Nanobody edits against an archaeal PqqD family protein

The target was a PqqD family protein from unclassified Theionarchaea, possibly a single domain of it.

Target sequence: MRLFVVKTGGRTLRVRKEDFGCAILDRDLYVEGNETVYKVLELFSQGKTLEEAIHILAERENASPEEVRKDVLSLIKMFNDFGWFCEFTETEGE

Its site combined an exposed strand, L29 to G33, flanked by D28 and N34, with a helical face bearing K77, M78, F79, N80, D81 and F82.

Starting nanobody: QVQLVESGGGLVQAGGSLRLSCAASGYTLSNYRIGWYRQAPGKERELVAGIFSDGIIKYYADSVKGRFTISRDNAKNTVYLQMNSLKPEDTAVYYCAAGKGLRSPFHYWGQGTQVTVSS

In silico complex, binder last:
Amino acid sequence: MRLFVVKTGGRTLRVRKEDFGCAILDRDLYVEGNETVYKVLELFSQGKTLEEAIHILAERENASPEEVRKDVLSLIKMFNDFGWFCEFTETEGE
Amino acid sequence: QVQLVESGGGLVQAGGSLRLSCAASGYTLSNYRIGWYRQAPGKERELVAGIFSDGIIKYYADSVKGRFTISRDNAKNTVYLQMNSLKPEDTAVYYCAAGKGLRSPFHYWGQGTQVTVSS
């Protein structure tokens, strides 16, 4: 079973692979995500940039980069609600 | 006005289960992030669980993880909170809340449903 750590915004997220996708622990908050959430967080744990993660996922899934970008950006916005990965959306407009 | 209605509360013995429902009238919940909160007498309202509009991400307070499960059925315009292994400290009024957008505060709150867990 894979367990890894992702750091963002001074926080340390502990991520564990689960049958439904993943479990993420951020202090006293327990978050469940699907397989796509797991894959995105794994790539970030490896130091990939947002653009690199999108490209890698598109290749792995045999999917269009445009569709993958849309999905990943939607996940980032959800993560921002927890204070995660806000550095990807700090700049208005880009 | 938009109204959220909780149901499914009641009296249950410790170790038992209840399923709470949150339904909306006058609008569709599928575009909303839904959260469950609870408030016991003399305490502040606290987060219990939440689910994002697509159902991909769910989150729980540490005190209920592994015991409570949040889910949504967009076809029925309803969000559920399955509460298992209930403890007396789970006794509270449970509220559902809805917020538009990922970073918006919750704008709509239900009237609450009482859950009482006896030892």
């Amino acid at each position: 079973m894979r367990l890894f750590v992702v750091k963002t915004g001074g926080r340390t997220l502990r991520v564990r692979k689960e049958d439904f996708g993943c479990a993420i622990l951020d202090r006293d908050l327990y978050v469940e995500g699907n397989e796509t959430v797991y894959k995105v967080l794994e790539l970030f744990s490896q130091g990939k940039t947002l653009e690199e993660a999108i490209h890698i996922l598109a290749e792995r899934e045999n999917a269009s980069p445009e569709e993958v970008r849309k999905d990943v950006l939607s996940l980032i916005k959800m993560f921002n609600d927890f204070g995660w990965f806000c550095e990807f959306t700090e700049t208005e407009g880009e | 006005q938009v109204q959220l209605v909780e149901s499914g509360g009641g009296l249950v013995q410790a170790g038992g289960s209840l399923r709470l429902s949150c339904a909306a009238s006058g609008y569709t919940l599928s575009n909303y992030r839904i959260g469950w909160y609870r408030q016991a007498p003399g305490k502040e309202r606290e987060l219990v669980a939440g689910i994002f509009s697509d159902g991909i991400i769910k989150y729980y307070a540490d005190s209920v993880k592994g015991r409570f499960t949040i889910s949504r059925d967009n076809a029925k315009n309803t969000v559920y909170l399955q509460m298992n292994s209930l403890k007396p400290e789970d006794t509270a009024v449970y509220y559902c809340a809805a917020g538009k957008g990922l970073r918006s505060p919750f704008h709509y709150w239900g009237q609450g449903t009482q859950v009482t867990v006896s030892s």

Residues were numbered sequentially along each chain, without an antibody scheme. All structures and binding outcomes here came from computation, and none was measured.

Initially, binder K58, Y60 and D62 made backbone hydrogen bonds to target E32, Y30 and D28, while binder R33 formed a salt bridge with target D81. Each candidate was compared with the baseline, the best design up to that point.

1. I57L with Y59R brought a large predicted loss. In the binder's CDR2, I57 had rested on target M78, F79 and F82, and Y59 on target L29, V31 and F82. No reliable pose remained, perhaps because a reshaped side chain and a new charge fitted this hydrophobic surface poorly.

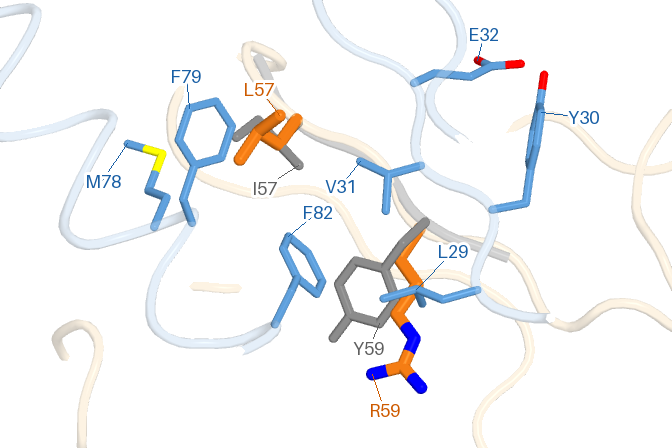
Edits I57L and Y59R near target V31, M78 and F82, with old side chains gray, new ones orange and target residues blue. Dashes in these pictures mark polar contacts in a single prediction; the description keeps to bonds found in a majority of the models.

2. With D54G and L102V, computed binding went up, and both were kept. Binder D54 had lain against target M78, whereas glycine made no steady contact; CDR3 position 102 still touched target K77. Binder I56 gained a backbone hydrogen bond to target N34 and packing on M78. Removing a charge beside methionine may have helped CDR2 settle, though neither edit was tested alone.

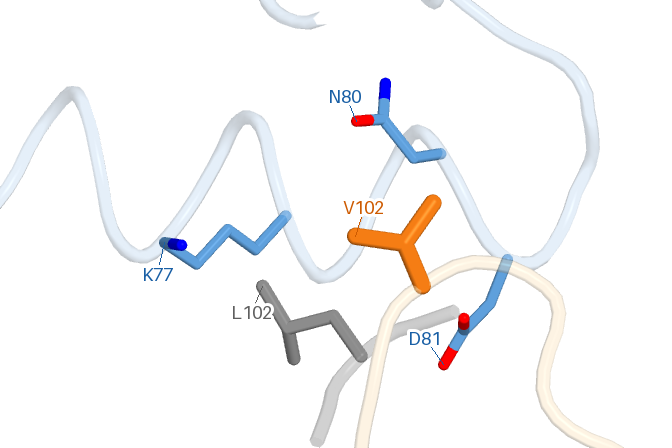
L102V beside target K77, N80 and D81.

3. F52L with I56F scored far below the baseline. Binder F52 had covered target M78, D81 and F82, and I56 had touched target N34 and M78. The complex could no longer be placed with confidence; losing one ring or crowding in another could have been responsible.

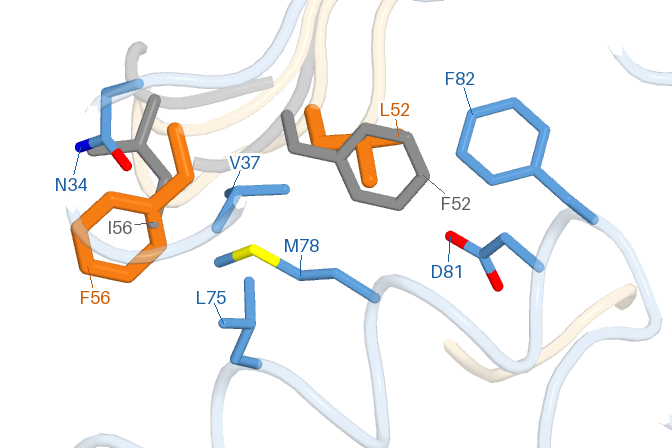
F52L and I56F near target N34, M78 and F82.

4. Y59L with R103K was computed to be unfavorable. Binder L59 kept target L29 and F82 but lost V31, suggesting that leucine covered less of the strand than a ring. Lysine at CDR3 position 103 only grazed target D81, and binder D62 lost its backbone bond to target D28.

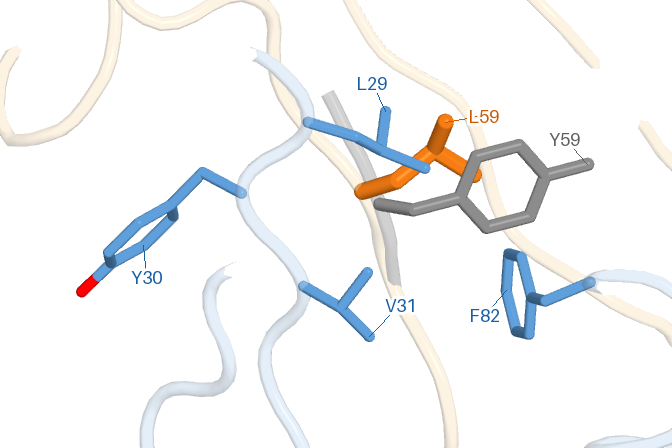
Y59L beside target L29, V31 and F82.

5. Computed binding fell sharply with F52S, I57V, K58R and G101Y. No dependable pose emerged. Binder K58 had bonded through its backbone and G101 had made no steady contact, so shrinking the two side chains over target M78 and F82 seemed the likelier cause.

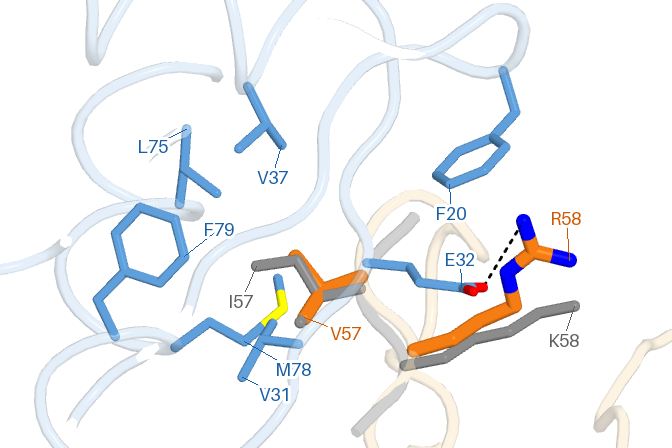
I57V and K58R near target E32, M78 and F79.

6. F52V with R103S gave a predicted loss. Binder V52 reached only target M78, giving up D81 and F82. Binder S103 made a hydrogen bond to target D81, but this apparently did not make up for the missing ring.

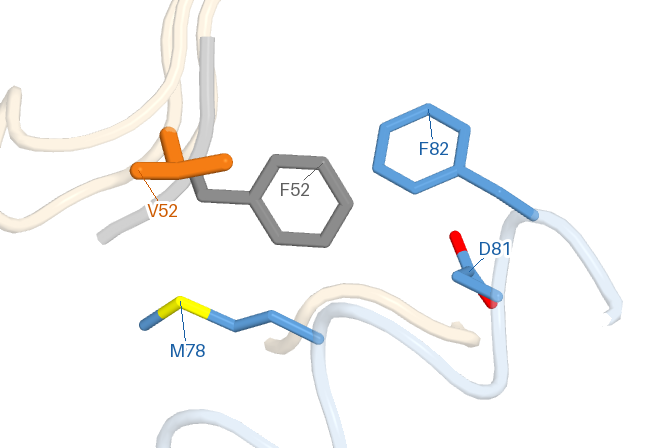
F52V beside target M78, D81 and F82.

7. F52Y with I56V scored above the baseline and replaced it. Binder Y52 preserved the ring's contacts and added a hydrogen bond to target D81. The smaller V56 stopped packing against target N34 but kept its backbone bond there, along with its contact on M78. Tyrosine plausibly suited a spot where hydrophobic residues bordered a carboxylate.

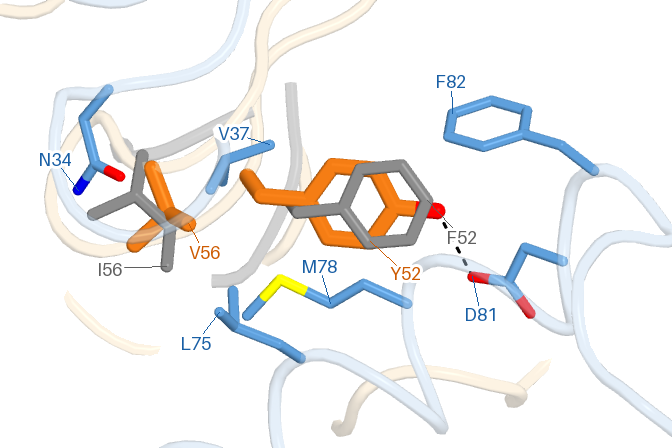
F52Y and I56V near target N34, M78 and D81.

8. I57Q with Y59F was computed to be strongly unfavorable. Both binder positions had packed on target F82, and the model now found no convincing arrangement. Phenylalanine retained a ring, so suspicion fell mainly on the polar glutamine facing target M78, F79 and F82.

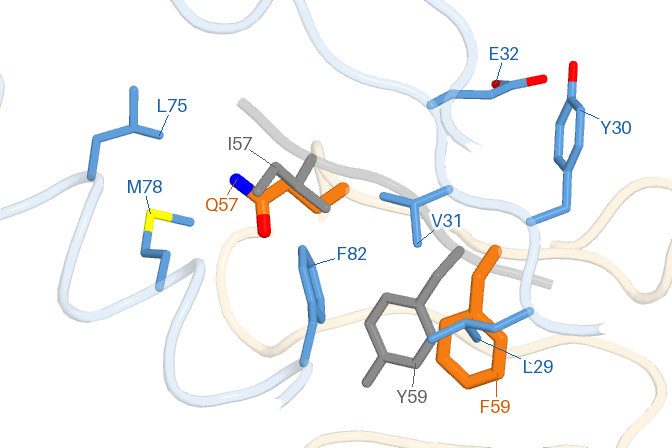
I57Q and Y59F near target V31, M78 and F82.

9. Y52R with I57L sent computed binding far down. The binder's placement became uncertain. Arginine might in principle have paired with target D81, but it replaced the ring lying on target M78 and F82, while leucine altered the branching of the other side chain on that patch.

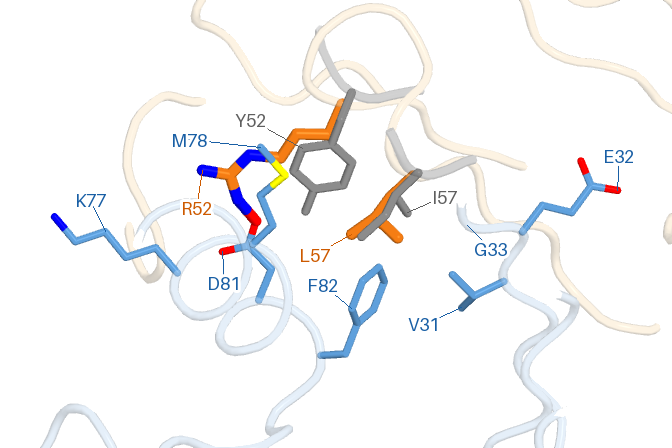
Y52R and I57L near target M78, D81 and F82.

10. A large predicted loss followed Y52S with R103T. Binder Y52 had packed on the helix and bonded to target D81, and R103 had touched target N80. Neither replacement could be located in a trustworthy complex. Serine offered a hydroxyl, but presumably lacked tyrosine's reach and surface.

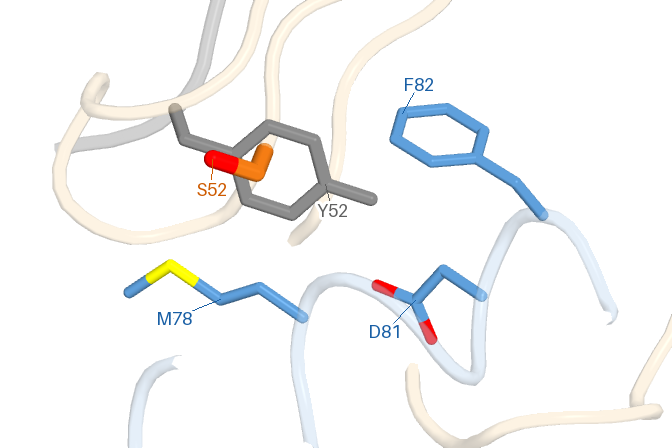
Y52S beside target M78, D81 and F82.

11. V56G with V102Y scored below the baseline. Binder G56 retained the backbone bond to target N34, and Y102 still touched target K77, but both positions lost target M78. That thinner coverage of the methionine probably outweighed a new backbone hydrogen bond between binder R103 and target D81.

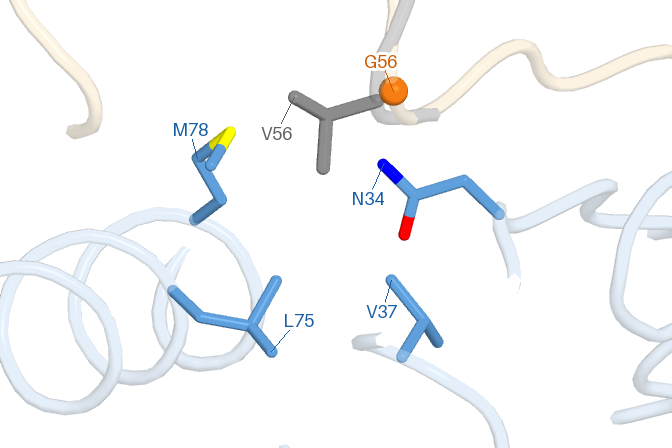
V56G near target N34, V37 and M78.

12. K100R, V102P, R103Q and H107E together produced a large predicted gain, and all four CDR3 edits were carried forward. Binder P102 kept the packing on target K77 and M78. Where R103 had touched only target N80, Q103 also reached K77 and made two hydrogen bonds to D81, one involving backbone. Positions 100 and 107 stayed without steady contacts. Proline may have stiffened the loop and presented the glutamine, although no edit was isolated.

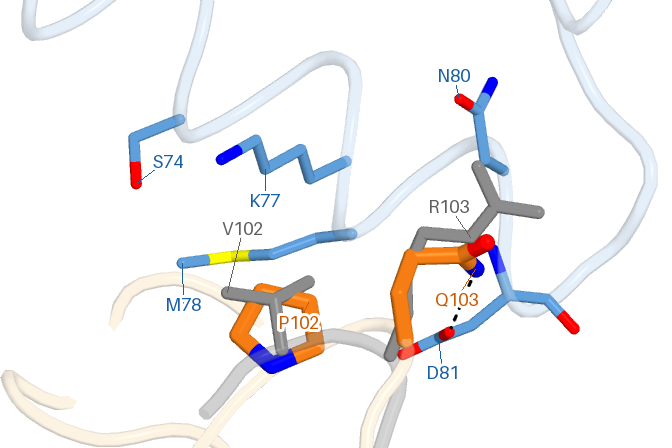
V102P and R103Q beside target K77, M78, N80 and D81.

13. With Y52F and Y59F, computed binding went down. Binder F52 still packed on the helix but could not hydrogen-bond to target D81, and F59 lost target V31. Binder R33 regained its salt bridge to target D81, yet the result suggested that at least one tyrosine hydroxyl mattered.

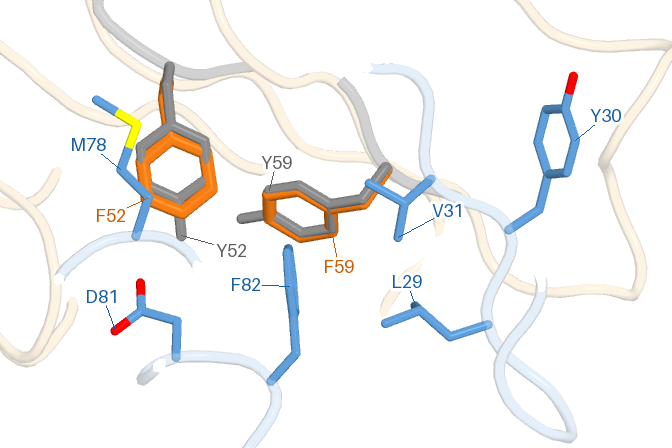
Y52F and Y59F near target V31, D81 and F82.

14. I57H with K58H scored far below the baseline. Binder I57 had nestled among target V37, M78, F79 and F82, and K58 had bonded to the target E32 backbone. No credible pose was found, possibly because a flat, polar imidazole could not replace isoleucine in that pocket.

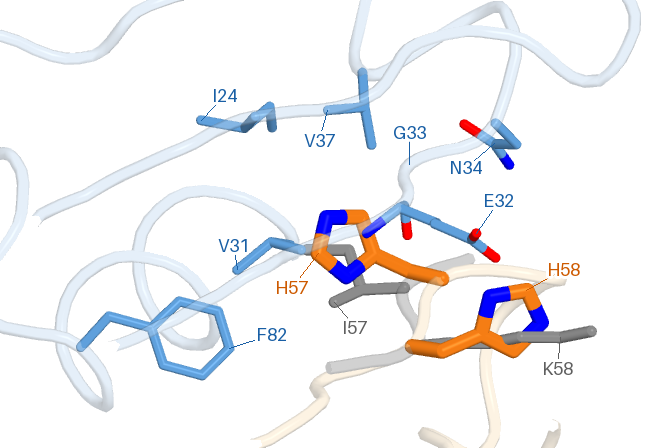
I57H and K58H near target E32, V37 and F82.

15. R33T, S53P, R100D and P105E were computed to be unfavorable together. Of these binder positions, only R33 had even brushed the target, at D81, and no replacement made steady contact. Binder Q103 lost target N80 and one bond to D81, while I57 lost target V37. The effect appeared indirect, perhaps through loop shape or added negative charge.

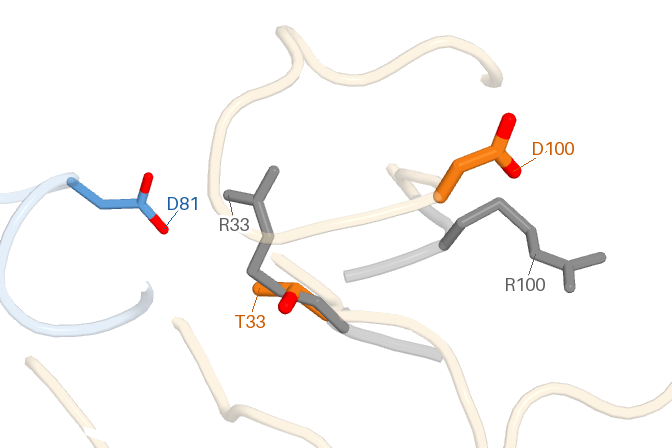
R33T and R100D, shown with target D81.

16. Y59F with P102E led to a large predicted loss. Binder F59 kept all of tyrosine's packing partners, and E102 still touched target K77 and M78 while adding a hydrogen bond to S74. However, binder Q103 lost both bonds to target D81, although the R33 salt bridge returned. This fitted the idea that proline had held CDR3 in shape, without excluding a contribution from Y59F.

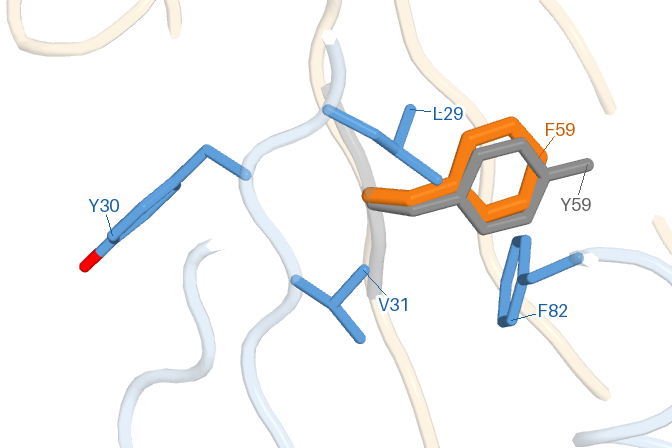
Y59F beside target L29, V31 and F82.

Candidate 12 was the best design overall, with a confidently modelled interface and predicted binding far above the start. It carried F52Y, D54G, I56V, K100R, L102P, R103Q and H107E.

Final nanobody: QVQLVESGGGLVQAGGSLRLSCAASGYTLSNYRIGWYRQAPGKERELVAGIYSGGVIKYYADSVKGRFTISRDNAKNTVYLQMNSLKPEDTAVYYCAAGRGPQSPFEYWGQGTQVTVSS

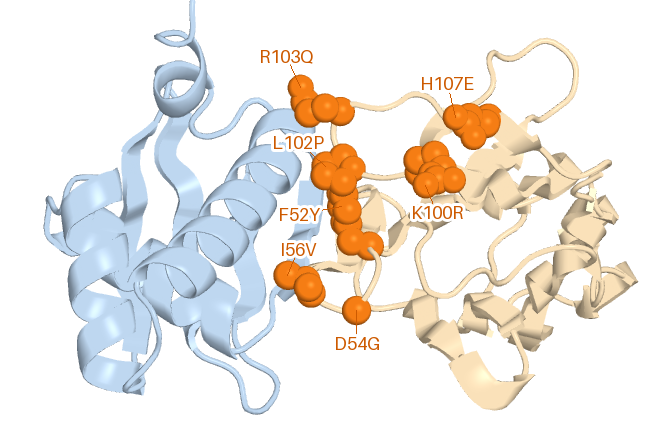
The final complex, with the target pale blue, the binder pale orange and side chains that differ from the start as orange spheres.

The predictions favored a binder that paired its backbone with the target's strand, through positions 56, 58, 60 and 62, and covered the hydrophobic patch around target M78 and F82. That meant tyrosine at binder 52 for packing and a bond to target D81, a compact hydrophobic residue at 56, isoleucine at 57, and tyrosine at 59 over target L29 and V31. They also favored glycine at 54, and proline at 102 with glutamine at 103 against target K77 to D81.

Because edits always came in groups, these preferences remained inferences. The changes to avoid, by prediction, were removing the ring at 52, replacing either tyrosine, trimming 56 to glycine, and disturbing the CDR3 bonds to target D81. Above all, every candidate that replaced binder I57, even with leucine or valine, lost a well-defined pose.